The target is Thioredoxin-2 from Drosophila yakuba: MVYQIKDKADLNGQLTKASGKLVVLDFFATWCGPCKMISPKLAELSTQYADTVVVLKVDVDECEDIAMEYNISSMPTFVFLKNGVKVEEFAGANAQRLEDVIKANI

The starting binder is a nanobody: EVQLVESGGGLVQPGGSLTLSCAASGFDGVVDDAAWYRQAPGKKRELVAGIDSDGDAAYMDSVKGRFTISRDNAKNSVYLQMNSLRAEDTAVYYCAAGEGGPRMKIYWGQGTLVTVSS

Residues are numbered sequentially along each chain, not by an antibody convention. All structures and binding outcomes described here come from a prediction model rather than from measurement.

The site is mostly loop. On the target, W31 lies between T30 and the stretch C32, G33 and P34, which leads into a helix carrying K36. The target also contributes S73 through P76, A91 through A93, and the acidic D61 and E64.

In the starting complex, binder residues D33, A35, Y37, L47, A96, M104 and I106 surround target W31. Binder Y37 hydrogen-bonds to target W31 and D61, and binder D52 forms a salt bridge with target K36. The binder's CDR3 loop makes backbone hydrogen bonds with target M75 and A93. Each variant is built on and compared with the baseline, the best design so far.

The first variant combines A58→V in CDR2 with P102→E in CDR3. A58 has no stable target contact, while P102 rests on target A93 and shares a backbone hydrogen bond with it. The pair is predicted to boost binding greatly and becomes the baseline. E102 keeps that bond and lies against target G92, and V58 grazes target T30. Removing proline may let the loop settle more comfortably, but neither edit is tested alone.

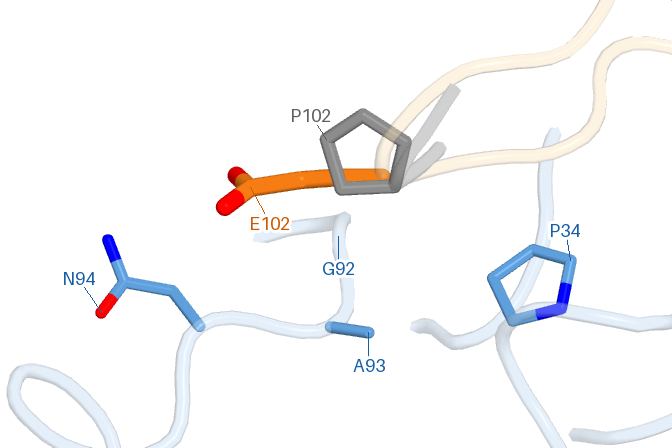
P102→E beside target G92, A93 and N94, with the old side chain gray, the new one orange and target residues blue. Only one of the repeated predictions is pictured each time, with dashes for its possible hydrogen bonds; the discussion ignores those that don't recur across predictions.

Next come R103→E and M104→L in CDR3. R103 touches target A91, and M104 sits against target W31 and C32 while bonding to the M75 backbone. Predicted binding is about the same, so the baseline stays. E103 adds a hydrogen bond to target S74, and L104 keeps methionine's contacts while reaching target P34. Extra contacts do not necessarily bring a net gain.

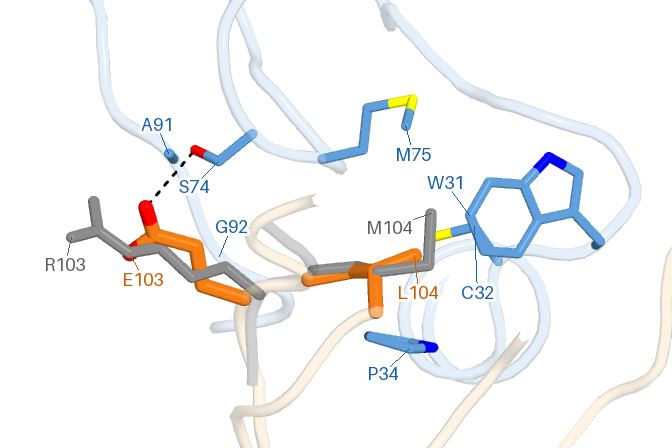
M104→L and R103→E with target W31, P34, S74 and M75.

A35→M in CDR1 and I106→M in CDR3 change two residues that lean on target W31, with I106 also meeting target M75. This variant is expected to be a far weaker binder and is dropped. The model cannot place it reliably, so there are no new contacts to read. One possibility is that methionine overfills the space alanine occupies beside the tryptophan.

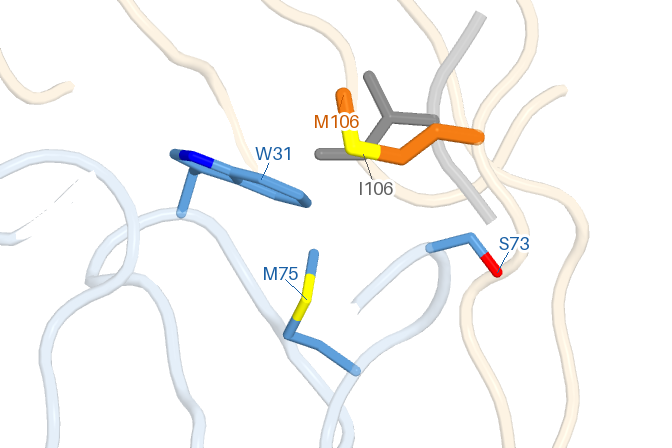
I106→M with target W31, S73 and M75.

R103→E and M104→L return, now with V31→I in CDR1. Binder V31 has no lasting contact, R103 touches target A91, and M104 meets target W31, C32 and M75. The calculation shows no real preference, and the baseline holds. I31 remains out of contact, E103 again bonds to target S74, and L104 mirrors methionine, suggesting that either hydrophobic side chain fits.

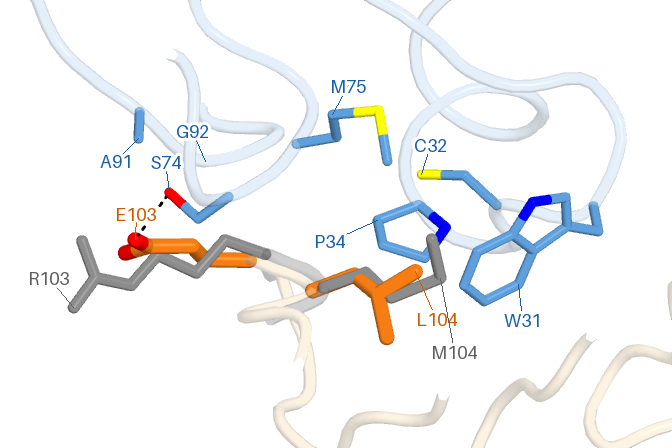
M104→L and R103→E with target W31, C32, S74 and A91.

Another variant pairs D33→W in CDR1 with K105→H in CDR3. Binder D33 lies against target W31 and hydrogen-bonds to the backbone of target G33, while K105 brushes target S73 and S74. The calculation strongly disfavors the pair and finds no dependable binding arrangement. Aspartate is well suited to accept a hydrogen bond at the start of a helix, and bulky tryptophan probably cannot fill that role, though histidine may also contribute.

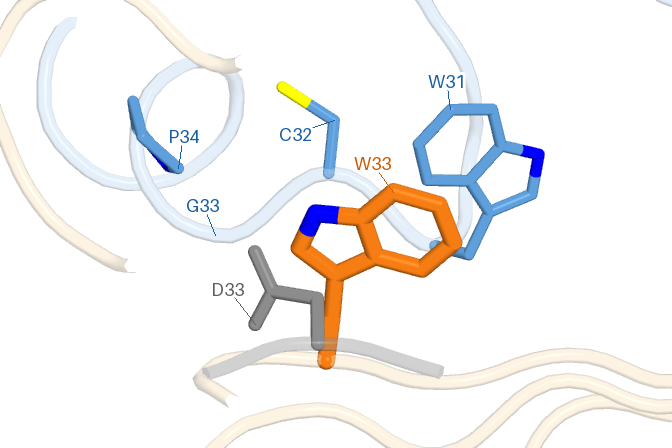
D33→W with target W31, C32, G33 and P34.

D33→I is tried with A97→D and G101→Y in CDR3. Binder D33 holds the bond to target G33, while A97 and G101 lightly touch target W31 and P34, respectively. The variant is predicted to bind far more weakly, and its placement is uncertain. Isoleucine has no side-chain acceptor for that bond, although a charge near the tryptophan or the loss of a flexible glycine could matter as much.

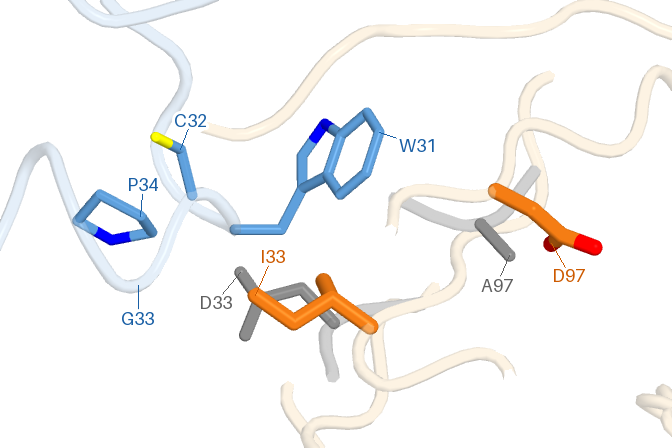
D33→I and A97→D with target W31, C32, G33 and P34.

V58→Q and A96→S introduce polar groups where V58 grazes target T30 and A96 sits against target W31. Together they are predicted to diminish binding sharply, and neither is kept. Yet Q58 gains hydrogen bonds to target T30, S96 still meets the tryptophan, and binder R45 pairs with target E64. The contacts do not explain the loss, though burying a hydroxyl beside the aromatic ring may be costly.

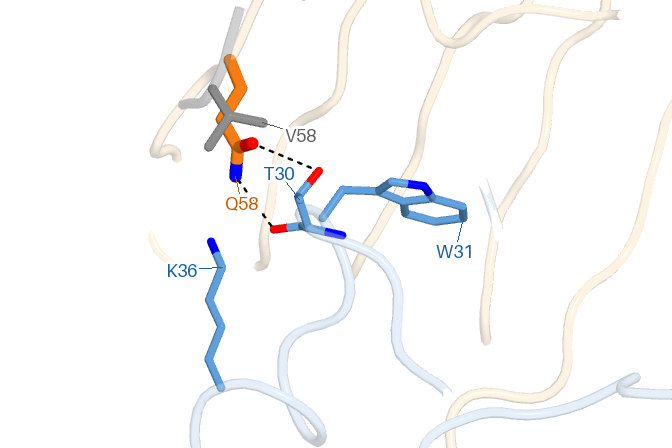
V58→Q with target T30, W31 and K36.

A57→L in CDR2 now accompanies M104→L. A57 has no regular partner, whereas M104 contacts target W31, C32 and M75. This variant is expected to be a slightly stronger binder and becomes the baseline. L104 adds target P34, and L57 stays out of contact, but neighboring binder D56 gains a salt bridge with target K36. Since L104 also appears in two neutral variants, a small CDR2 adjustment may be part of the benefit.

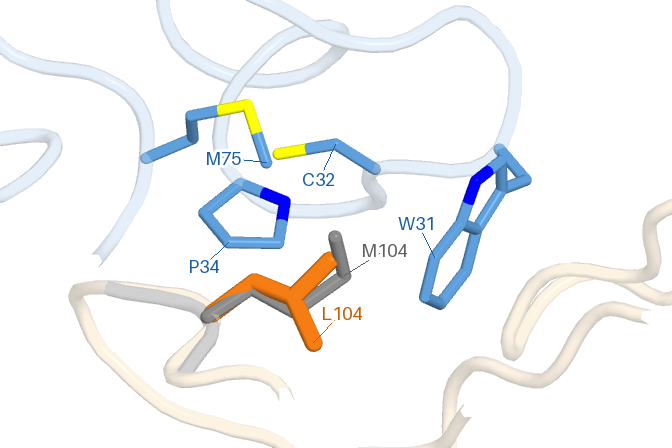
M104→L with target W31, C32, P34 and M75.

The next variant carries G55→D in CDR2 with G98→L and R103→E in CDR3. Neither glycine contacts the target consistently, and R103 rests on target A91. The calculation slightly favors the set, so all three enter the baseline. L98 nestles against target W31, C32 and M75, E103 makes a backbone hydrogen bond to target S74, and D55 finds no partner. Binder I106 gains a backbone bond with target S73, while binder E102 loses its bond with target A93 and binder D56 its salt bridge. Leucine plausibly fills a hydrophobic gap, with those losses offsetting some of the gain.

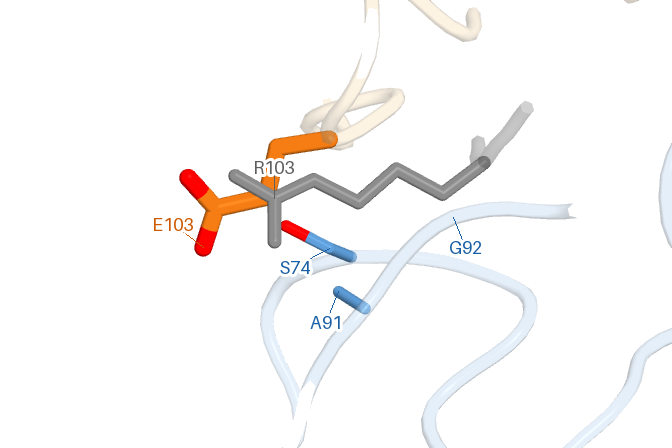
R103→E with target S74, A91 and G92, the old binder overlaid on the new pose.

E102→L, L104→M and I106→L all fall in CDR3. E102 now only skims target A91 through A93, L104 meets target P34 and M75, and I106 lies along target S73 through M75. The variant is predicted to bind slightly more weakly and is set aside. The backbone bonds survive, but M104 lacks leucine's packing against target M75, L106 shifts toward target W31, and L102 remains peripheral. The lost packing might account for the small decline.

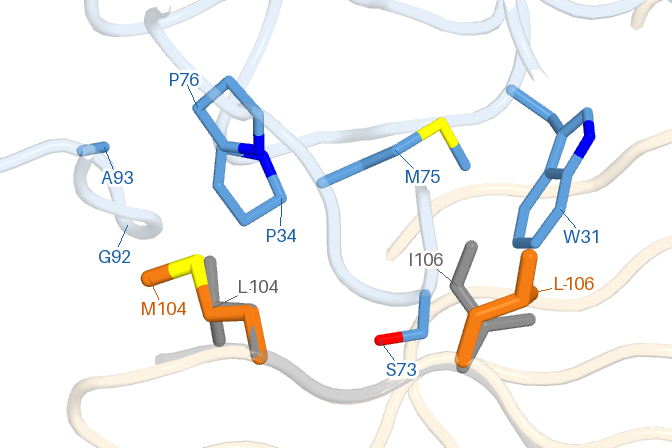
L104→M and I106→L with target W31, P34, S73 and M75.

A related variant combines E102→V, K105→T and I106→L. E102 skims target A91 through A93, K105 brushes target S73 and S74, and I106 lies along target S73 through M75. Expected binding is essentially unchanged, as is the baseline. V102 loses contact, T105 keeps lysine's light touch, and L106 meets target W31 and M75. The side chains at 102 and 105 appear to contribute little here.

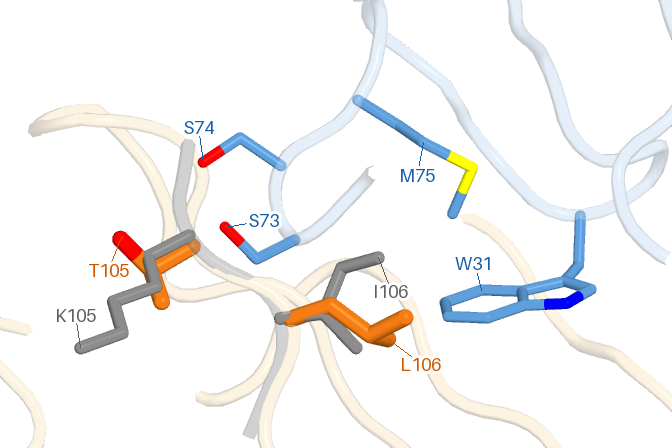
I106→L and K105→T with target W31, S73, S74 and M75.

I106→L is then paired with D32→S in CDR1. Binder D32 has no stable contact, and I106 runs beside target S73 through M75. The calculation is about neutral, so neither edit is adopted. S32 stays off the target, while L106 keeps the backbone bond and trades packing on target S73 and S74 for W31, apparently an even exchange.

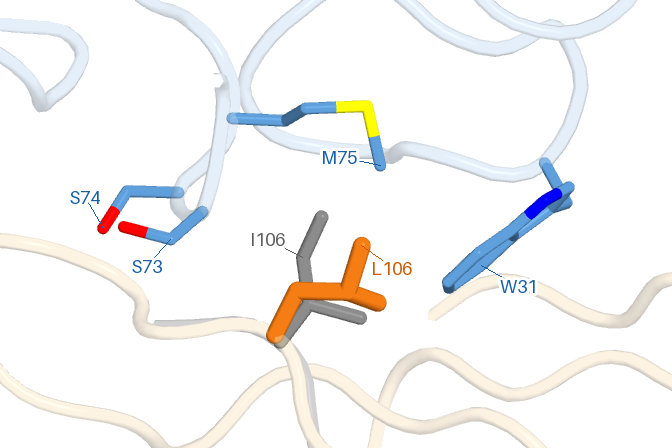
I106→L with target W31, S73, S74 and M75.

A34→E in CDR1 and A97→L in CDR3 enlarge two alanines that only graze target W31. The result is expected to be a much weaker binder and is discarded. Neither new residue engages the tryptophan more closely, and binder L98 loses target M75 while binder E103 and I106 lose contacts with target S74. The larger side chains may disturb the nanobody's own packing and displace CDR3.

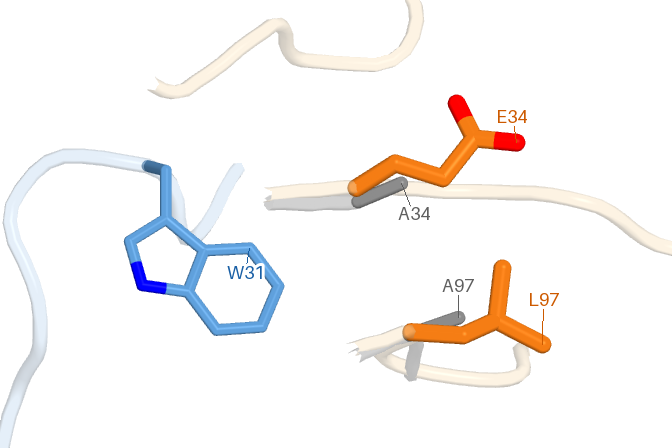
A34→E and A97→L with target W31.

A34→Y comes with E103→Q and I106→Y. Binder A34 grazes target W31, E103 bonds to target S74, and I106 contacts target S73 through M75. These edits are predicted to diminish binding greatly. Y34 still hardly reaches the target and Q103 loses contact, although Y106 lies against target W31, S73 and M75. A second large loss involving position 34 suggests that it needs to be small, without isolating it as the cause.

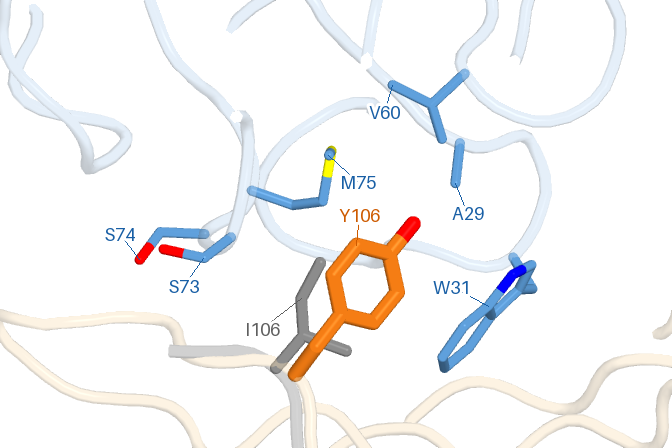
I106→Y with target W31, S73, S74 and M75.

S53→N and D54→L in CDR2 are combined with I106→L. S53 and D54 have no persistent contacts, and I106 lies along target S73 through M75. This variant is predicted to bind more tightly and becomes the baseline. N53 brushes target G33, L54 has no partner, and L106 again meets target W31 and M75. Earlier variants with L106 bring no gain, which points toward the CDR2 edits, but their sparse contacts leave the improvement unexplained.

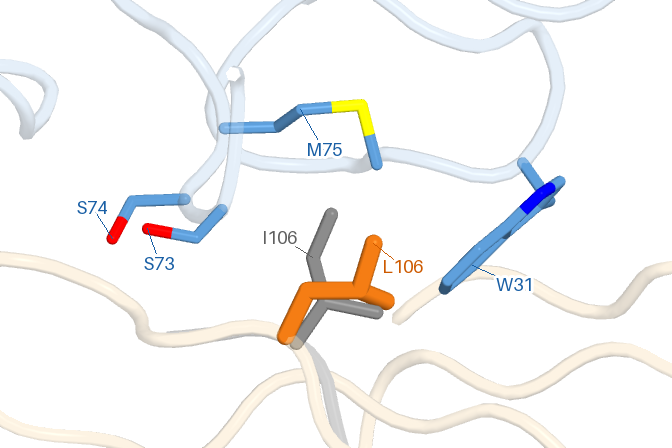
I106→L with target W31, S73, S74 and M75.

D33→Y, V58→Y and L98→F put an aromatic residue in each CDR. Binder D33 contacts target W31 and G33, V58 skims target T30 and W31, and L98 sits against target W31, C32 and M75. The calculation heavily disfavors the variant and yields no trustworthy complex. Crowding around the tryptophan is a plausible cause, as is losing the aspartate's hydrogen bond.

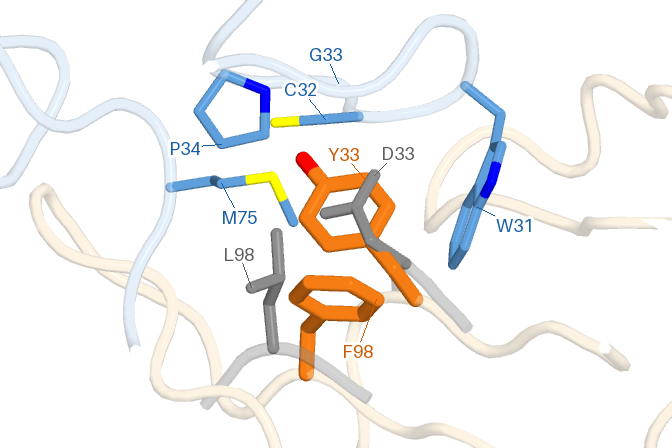
D33→Y and L98→F with target W31, C32, G33 and M75.

D32→S and G101→E alter two binder residues without steady contacts in this baseline. Predicted binding hardly moves, and the edits are not retained. Neither new side chain engages the target. The salt bridge from binder R45 to target E64 disappears, which suggests that it is dispensable.

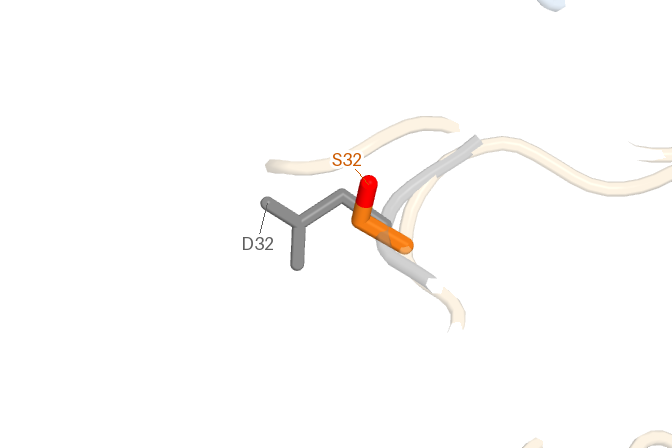
D32→S, with no target residue near enough to be drawn.

I51→Y in CDR2 is paired with L98→V. I51 just reaches target W31, whereas L98 spans target W31, C32 and M75. The variant is predicted to bind far more weakly, leaving the baseline in place. Y51 gains nothing, and V98 retains only the tryptophan contact. Valine seems too short for this patch, but earlier baselines manage with glycine there, so the bulky tyrosine may bear much of the blame.

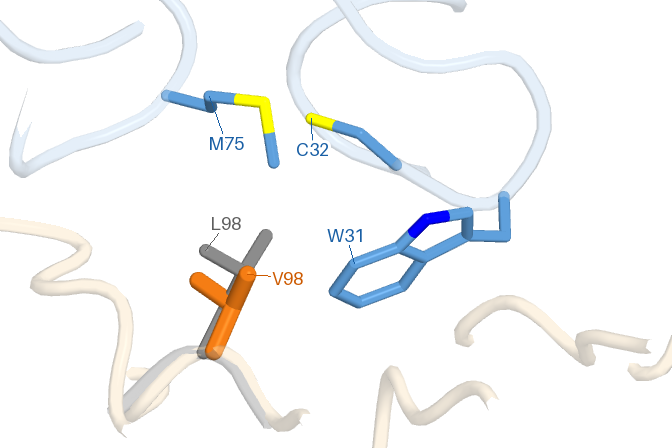
L98→V with target W31, C32 and M75.

A96→L and L104→Y add bulk where A96 meets target W31 and L104 meets target P34 and M75. This variant is expected to be a weaker binder and is not kept. L96 still touches the tryptophan, while Y104 keeps target P34 and the backbone bond but loses packing against target M75. Either side chain may be too large for its space.

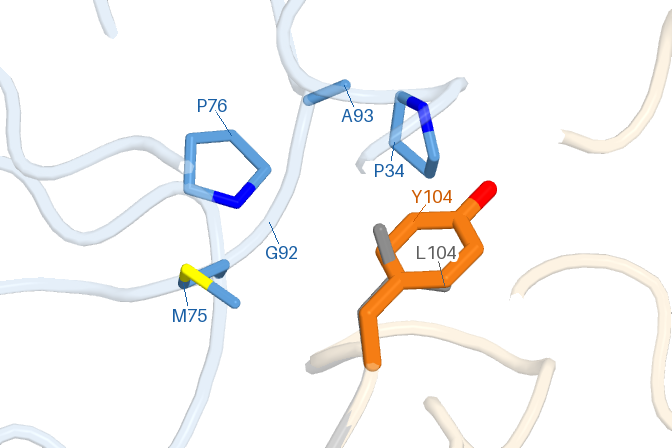
L104→Y with target P34, M75, P76, G92 and A93.

The best design overall carries S53→N, D54→L, G55→D, A57→L, A58→V, G98→L, P102→E, R103→E, M104→L and I106→L. It is predicted to bind far more tightly than the starting nanobody, and its interface is modelled with confidence.

Its sequence is: EVQLVESGGGLVQPGGSLTLSCAASGFDGVVDDAAWYRQAPGKKRELVAGIDNLDDLVYMDSVKGRFTISRDNAKNSVYLQMNSLRAEDTAVYYCAALEGGEELKLYWGQGTLVTVSS

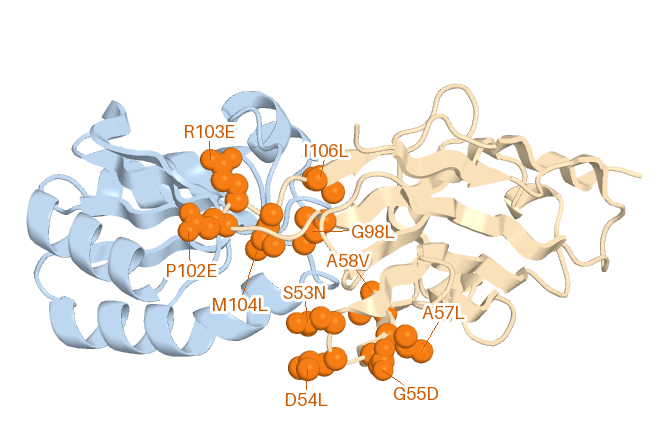
The final complex, with the target pale blue, the binder pale orange and side chains that differ from the start as orange spheres.

For this target, the predictions favor a binder that encloses W31 closely without crowding it. Binder A35, L47 and A96 supply nonpolar surface, Y37 hydrogen-bonds to target W31 and D61, and D33 bonds to the backbone of target G33. At the rim, acidic binder D52 complements target K36.

In CDR3, they favor medium-sized aliphatic side chains at 98, 104 and 106, which together cover target W31, C32, P34 and M75. Leucine serves at all three, with methionine at 104 and isoleucine at 106 as close alternatives. Backbone hydrogen bonds from binder 103, 104 and 106 hold the loop along target S73 through M75. The largest single gain comes with valine at 58 and the replacement of proline at 102, and CDR2 edits with little direct contact accompany the other gains.

The predictions argue against replacing binder D33 with a bulky or hydrophobic residue, enlarging the alanines at 34, 35, 96 and 97, or adding aromatic rings around the target's tryptophan. Each of these warnings rests on edits made in combination, so the overall pattern is firmer than the verdict on any one substitution.